The target is a bacterial helix-turn-helix transcriptional regulator, or possibly one domain of it: MSTPLTDTRQAAAPTPGAEPQPEQVFERAAEVFRLMSAPMRLKIISALCQTEKNVGELLHDVPTTQPNMSQHLNTLYKAGVVGRRREGVQIYYHIADERVAALCRAVCTQIAIDDAH

The starting design is an 80-residue minibinder: SELQDKIRSTKVWIGIAKYWIARLARLISALEAEIAAGGDGEANAKRRRKLKLFKQFYVGARNDLRRFRRKYRRLLREAA

The predicted pose of the binder on its target:
């Protein structure tokens, strides 16, 4: 399974014929885990798994400041985890990488199961 | 082939989604029964918060299944 981080916004284009580097796999995986390491981003992913939402709706579900929400959404968007579409003057976000969302949910669900209290 | 690998992988993710849908359905039913049986009000408040979370996860898992099935059908058309 390929990493969910398939965004083409790389700092530099890959050099043709570049050698595969074993540590590049771990570096890419570490980037994915770092993306998932923020409780706020996990809450945003969970909220968007319910239905697509604009920033106002997300702020209602996941209380924080608008600039902080926008920064997290941009991080998830650049990583390809969420997408967005315009509807009138509003921008709605949605899950774009269902594999990342499913992984996050599996971890959160098992933790919730283990929390007997 | 790369296309065949994508088809096989998508089928695995469909299975994962189905597993969690079934497990969450049972967990939700069990929690609802515990709440209906009554008991300590604080313990039931905690159970209701967990129930809300499991219901959210259930909807998410069903949406995953829908997305993976759509991808699976698209890939099968490309292979035809």
């Amino acid at each position: 399974m390929s990493t969910p981080l398939t965004d083409t916004r790389q700092a530099a284009a890959p050099t043709p014929g570049a050698e595969p580097q074993p540590e590049q796999v771990f570096e890419r995986a570490a980037e994915v885990f770092r993306l998932m390491s923020a409780p706020m981003r996990l809450k945003i992913i969970s909220a968007l798994c319910q239905t697509e939402k604009n920033v106002g709706e997300l702020l209602h579900d996941v209380p924080t400041t608008q600039p902080n929400m926008s920064q997290h959404l941009n991080t998830l968007y650049k990583a390809g985890v969420v997408g967005r579409r315009r509807e009138g003057v509003q921008i709605y976000y949605h899950i774009a990488d269902e594999r990342v969302a499913a992984l996050c949910r599996a971890v959160c669900t098992q933790i919730a199961i283990d929390d007997a209290h | 082939s790369e296309l065949q690998d994508k088809i096989r992988s998508t089928k695995v993710w469909i299975g994962i989604a189905k597993y969690w849908i079934a497990r969450l359905a049972r967990l939700i039913s069990a929690l609802e029964a515990e709440i209906a049986a009554g008991g300590d009000g604080e313990a039931n408040a905690k159970r209701r918060r967990k129930l809300k979370l499991f219901k959210q996860f259930y909807v998410g898992a069903r949406n995953d299944l829908r997305r993976f099935r759509r991808k699976y059908r698209r890939l099968l058309r490309e292979a035809a």

The site is mostly helical, with a largely nonpolar strip (A102, A106, C108, T109, A112, I113) bordered by charged and polar residues such as Q50, E98, R99 and R105. The binder covers the strip with W13, W20, L24 and L27 from helix 1, and F54 and F57 from helix 2. All structures and effects described here are computed predictions, not measurements.

Each step edits the parent, meaning the best design so far. Edited positions always belong to the binder.

## Step 1

Predicted binding for W20F+F54L+D64K is far weaker than for the parent. The first two edits shrink aromatics that rest on the target's strip, W20 on A106 and T109, and F54 on A112 and I113. D64K reverses a charge paired with target R105. The variant cannot be placed reliably, and any of these edits could be responsible.

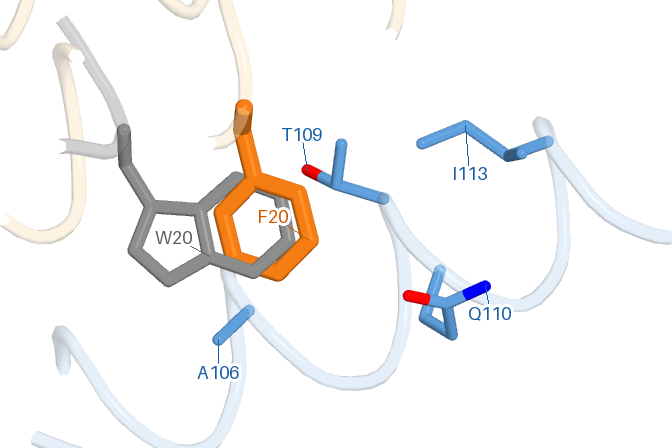
W20F beside target A106, T109, Q110 and I113, with the old side chain gray, the new one orange and target residues blue. Throughout, dashed lines are the polar contacts of just the one model drawn; the description keeps to bonds found in a majority of the models.

## Step 2

A61K+D64S+F68Y, all on helix 2, is predicted to reduce affinity sharply. It removes the acid paired with target R105, adds a potentially repulsive lysine nearby, and puts a hydroxyl on the ring lying against target E98 and R99. No dependable structure shows which matters.

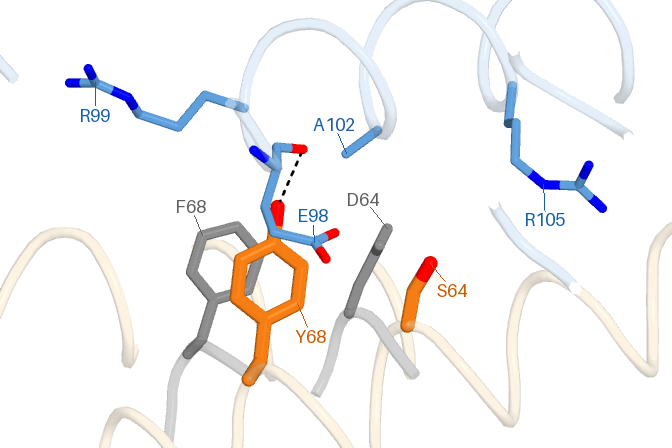
F68Y and D64S near target E98, R99, A102 and R105.

## Step 3

Think of G39S+V59I as neutral for predicted binding, so the parent stays. Loop position 39 has no lasting target contact, and isoleucine at 59 leans on target Q50 as valine does. Binder Q56 loses its backbone hydrogen bond to Q50, and binder R67 leaves target I95, at no evident net cost.

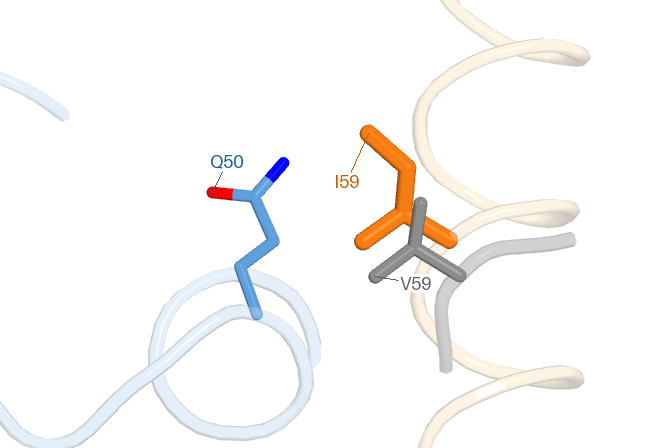
V59I next to target Q50.

## Step 4

Modelled binding for F54V+Q56L+V59M is weaker than for the parent. Valine probably covers target A112 and I113 less well than phenylalanine, while the other edits alter the side chains resting on target Q50. The variant's placement is too uncertain to confirm this.

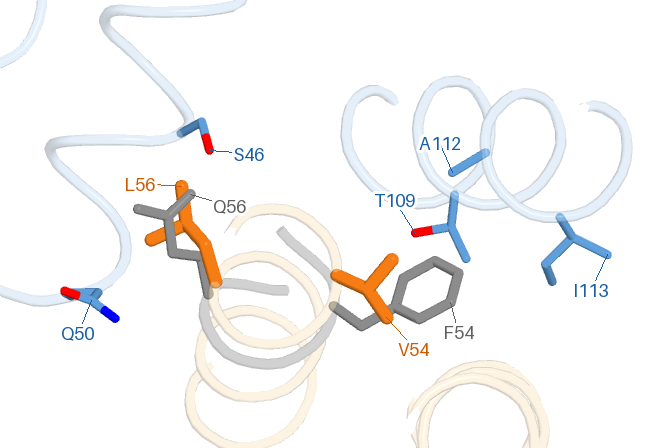
Q56L and F54V with target S46, Q50, T109, A112 and I113.

## Step 5

A17T+W20T+Q56Y is predicted to reduce affinity greatly. Binder A17 has no steady partner, whereas W20 covers target A106 and T109, and Q56 meets target Q50. Losing the broad tryptophan ring is a plausible cause, though no reliable complex emerges.

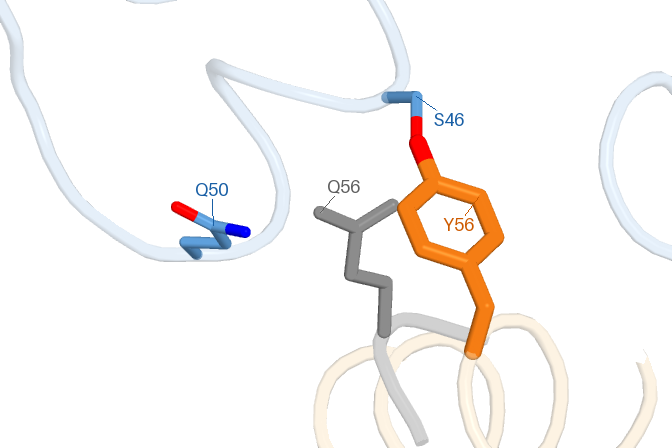
Q56Y beside target S46 and Q50.

## Step 6

Think of V59T+F68Y as a downgrade to predicted binding. Both edits add a hydroxyl to a nonpolar contact, position 59 against target Q50 and position 68 against target E98 and R99. Burying a hydroxyl without a partner is generally costly, which may apply here, but the new contacts are unresolved.

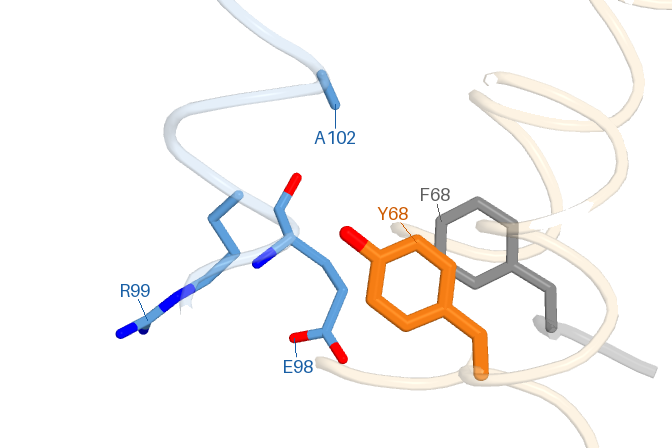
F68Y with target E98, R99 and A102.

## Step 7

Computed binding strength for W20D+K50D+Q56Y falls below the parent's. Aspartate seems a poor substitute for W20 on the nonpolar strip, and it cannot donate the hydrogen bonds that binder K50 makes to the backbone of target A112 and D115. Without a trustworthy placement, the tyrosine's role is unknown.

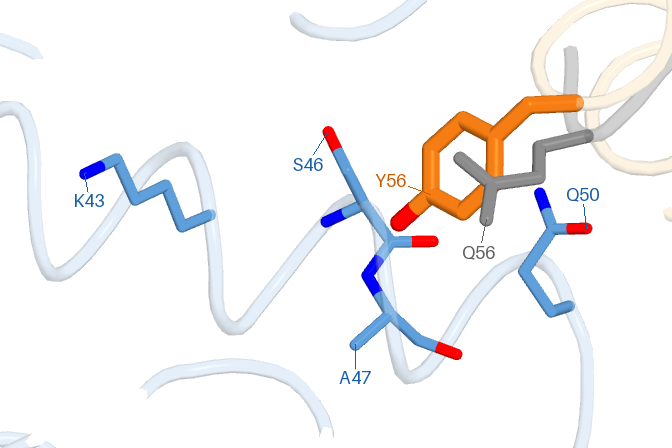
Q56Y among target K43, S46, A47 and Q50.

## Step 8

K46E+Q56S is predicted to preserve affinity and is not carried forward. Position 46 lets go of target H117, while serine at 56 hydrogen bonds to target Q50. Binder K50 also loses its bonds to the target backbone and F57 leaves target R105, as R67 and F68 gain packing on target E98 and A102. Contacts near the target's tail may be dispensable, or the gains may compensate.

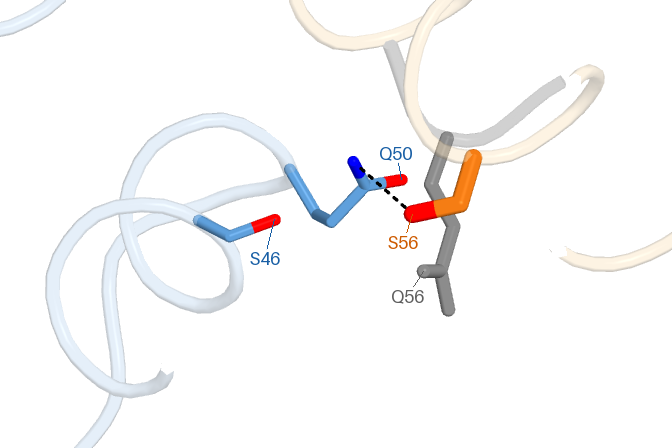
Q56S near target S46 and Q50.

## Step 9

Think of K46R+A61S+D64K as a large downgrade to predicted binding. As in step 1, lysine replaces the aspartate that pairs with target R105, so repulsion is a reasonable suspect. The complex is poorly defined, however, and the other edits cannot be cleared.

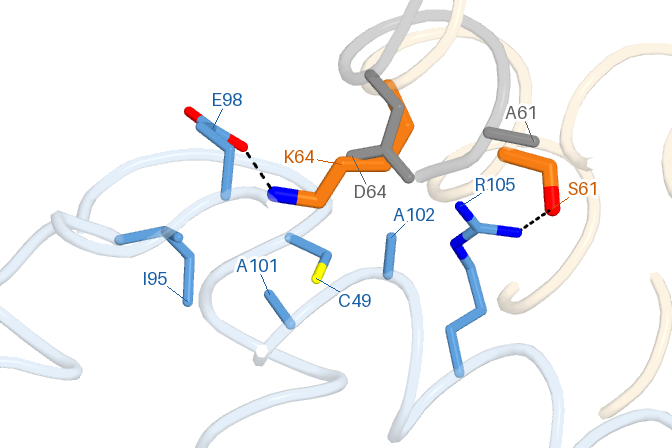
D64K and A61S with target C49, I95, E98, A102 and R105.

## Step 10

Predicted binding for R23V+Q56E+D64G is far stronger, and this variant becomes the parent. On helix 1, V23 gives up arginine's hydrogen bond to target Q110 and only grazes I113. Binder E56 gains a hydrogen bond to target S46 and keeps the backbone bond to Q50. Glycine at 64 drops the salt bridge to target R105, while binder R67 trades packing on target I95 for a salt bridge with E98.

A carboxylate is a good partner for serine, and glycine may let helix 2 settle more comfortably, but no edit can be credited alone.

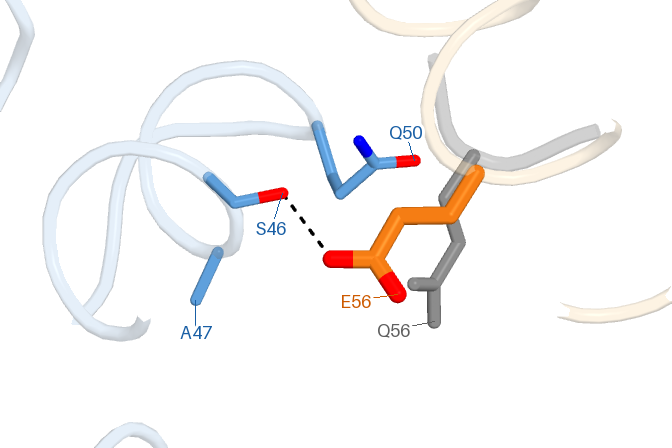
Q56E beside target S46, A47 and Q50.

## Step 11

E56S+V59H+F68V, compared with the new parent, is predicted to reduce affinity. The shorter serine loses the bond to target S46, histidine hardly meets target Q50, and valine keeps target E98 but loses R99 and A102. Thinner contact along helix 2 probably accounts for the drop.

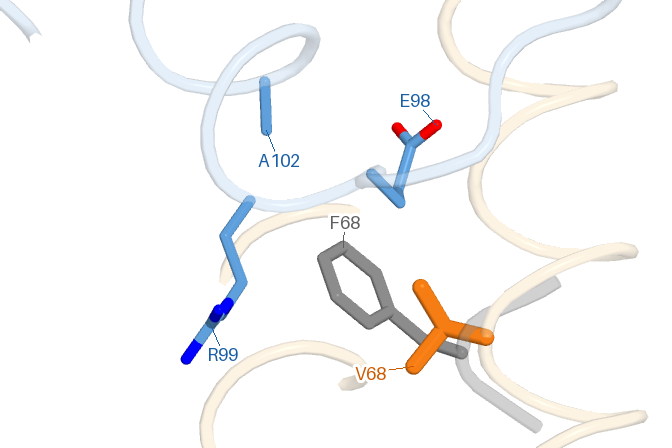
F68V near target E98, R99 and A102.

## Step 12

Think of F57M+G64N as a major downgrade to modelled binding. The parent's F57 ring sits on target R105, C108 and T109. Flexible methionine may fill that space poorly, and asparagine may crowd the target near E98, although no reliable structure supports either reading.

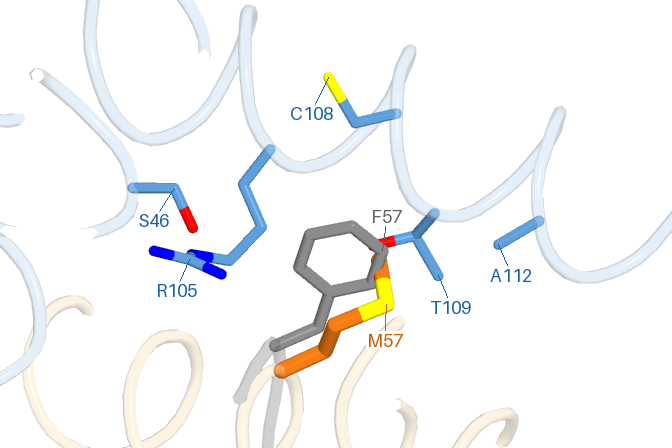
F57M among target S46, R105, C108, T109 and A112.

## Step 13

Computed binding for A17T+A61S is stronger than for the parent, and both edits carry forward. Alanine at 61 only brushes target R105, whereas serine hydrogen bonds to it, and binder F57 stops packing against that arginine. Position 17 still has no steady contact, so the serine is the likelier contributor, though it is not tested alone. Both edits appear with other partners in steps 5 and 9, showing that a combination's result says little about each member.

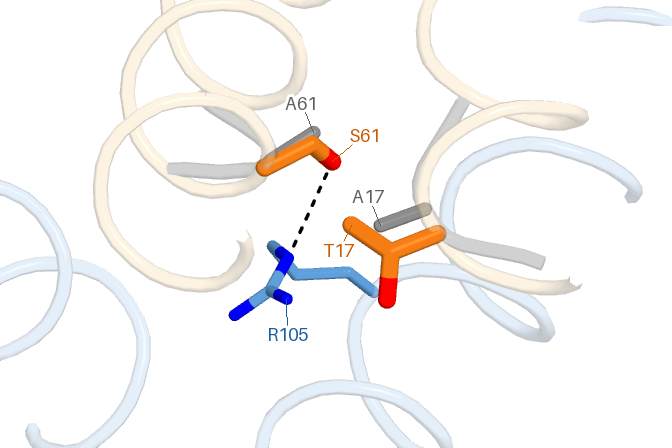
A61S and A17T with target R105.

## Step 14

L24A+G64P+R67E is predicted to reduce affinity severely. Alanine trims a leucine that rests on target T109, proline tends to disrupt a helix, and glutamate reverses the charge paired with target E98. All are plausible causes, and the variant has no well-defined binding mode.

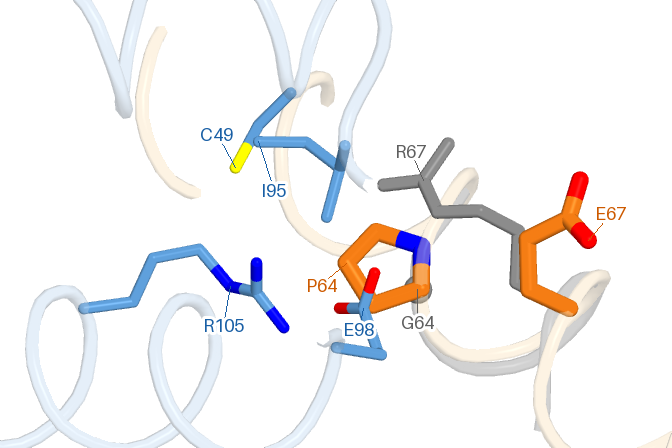
R67E and G64P, overlaid on the parent's pose, with target C49, I95, E98 and R105.

## Step 15

Think of F54M+Y72L as a steep downgrade to predicted binding. Methionine at 54 keeps target I113 but loses A112, suggesting that a flat ring suits this patch better. Position 72 has no lasting target contact before or after, so the contacts cannot explain any share it has in the loss.

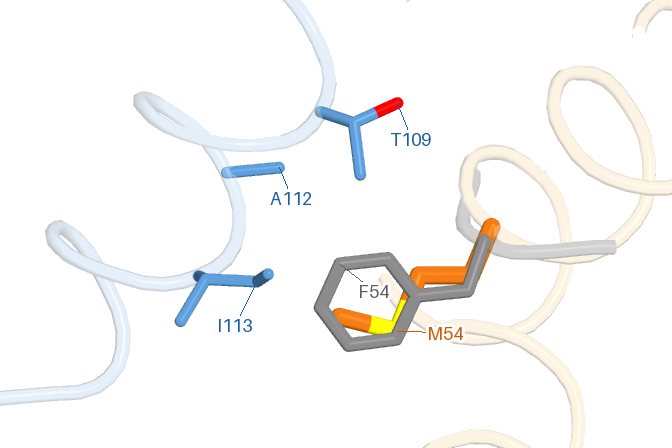
F54M beside target T109, A112 and I113.

## Step 16

Modelled binding for V23S+E56Q+F68M is far below the parent's. Glutamine at 56 retains the hydrogen bonds to target S46 and Q50 but lacks the charge. Position 23 loses its faint touch on target I113, and methionine at 68 holds target E98 but not R99. These modest shifts do not fully explain so large a fall.

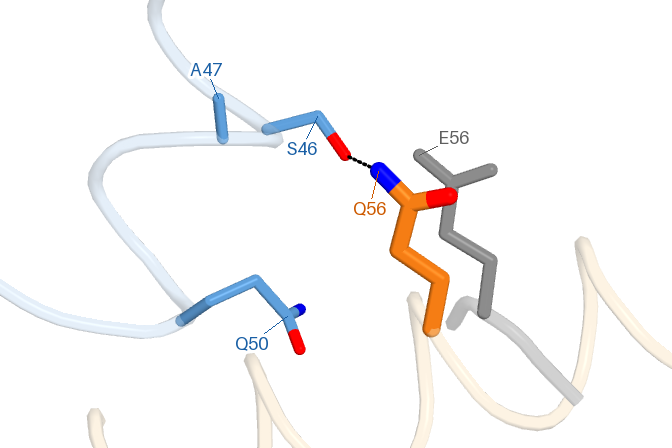
E56Q near target S46, A47 and Q50.

## Step 17

G64Q+R67K is predicted to reduce affinity substantially. Lysine preserves the salt bridge to target E98, and glutamine adds packing on target A102. Further along the helix, however, binder E56 loses its bonds to target S46 and Q50, and binder N63 loses its bond to the Q50 backbone. Bulk at 64 may be levering helix 2 out of position.

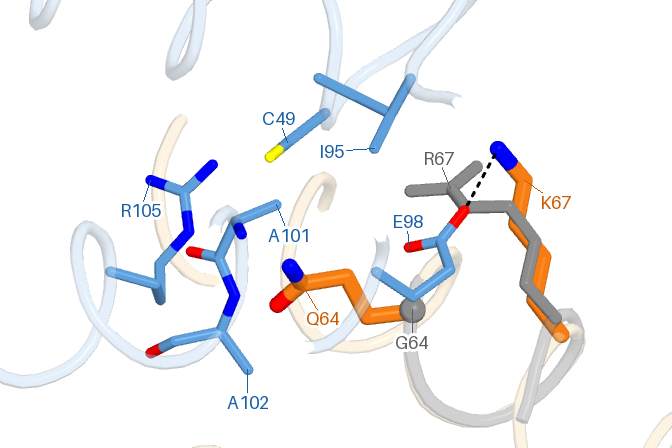
G64Q and R67K with target C49, I95, E98, A102 and R105.

## Step 18

Think of W20T+K50D+E56Y as a large downgrade to expected binding. Threonine at 20 keeps target T109 but loses A106, position 50 shifts from target D115 to A116, and binder F57 leaves T109. Tyrosine at 56 packs against target S46 and Q50 and bonds to the backbone of S46 and A47, apparently without making up for the losses on the strip.

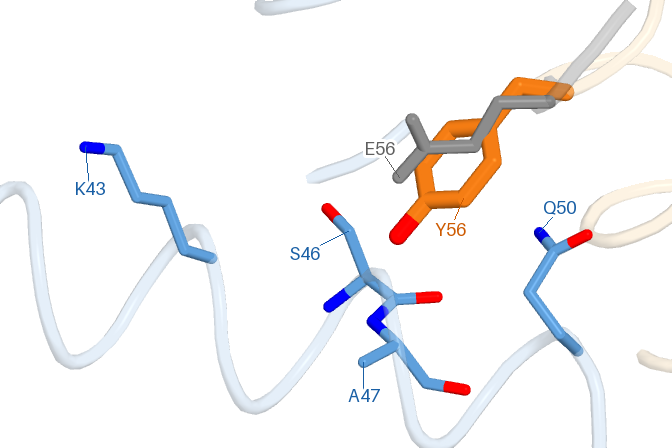
E56Y among target K43, S46, A47 and Q50.

## Step 19

Predicted binding for A22G+A30R is about level with the parent, which is retained. Neither helix 1 position engages the target steadily before or after, which fits the lack of effect.

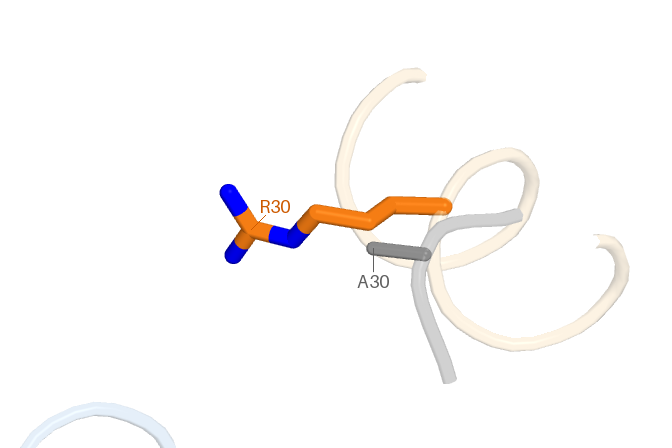
A30R, with no target residue close enough to draw.

## The resulting design

The best design overall comes from step 13 and carries A17T+R23V+Q56E+A61S+D64G: SELQDKIRSTKVWIGITKYWIAVLARLISALEAEIAAGGDGEANAKRRRKLKLFKEFYVGSRNGLRRFRRKYRRLLREAA

It is predicted to bind far better than the starting design, with a confidently modelled interface.

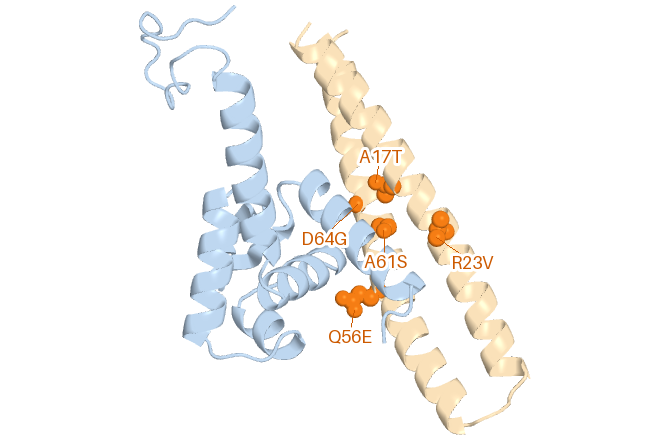
The whole final complex, with the target pale blue, the binder pale orange and side chains that differ from the start as orange spheres.

## What this target wants

The predictions favor large nonpolar side chains over the target's strip: binder W20 on A106 and T109, F54 on A112 and I113, and F57 on C108 and T109. Binder W13, L24 and L27 extend this cover, and F68 lies against target E98 and R99. Every variant replacing W20, F54, F57 or F68 fares worse, although each carries other edits too.

Around the strip, the predictions favor well-matched polar groups on helix 2: glutamate at 56 for target S46, serine at 61 for target R105, asparagine at 63 for the backbone of target C49 and Q50, and arginine at 67 for target E98. Valine or isoleucine at 59 suits target Q50. Glycine is preferred at 64 in the company of V23 and E56, even at the price of a salt bridge.

The modelled results argue against shrinking the aromatics, adding hydroxyls at 59 and 68, placing lysine at 61 or 64 near target R105, and replacing G64 with proline or a bulkier residue.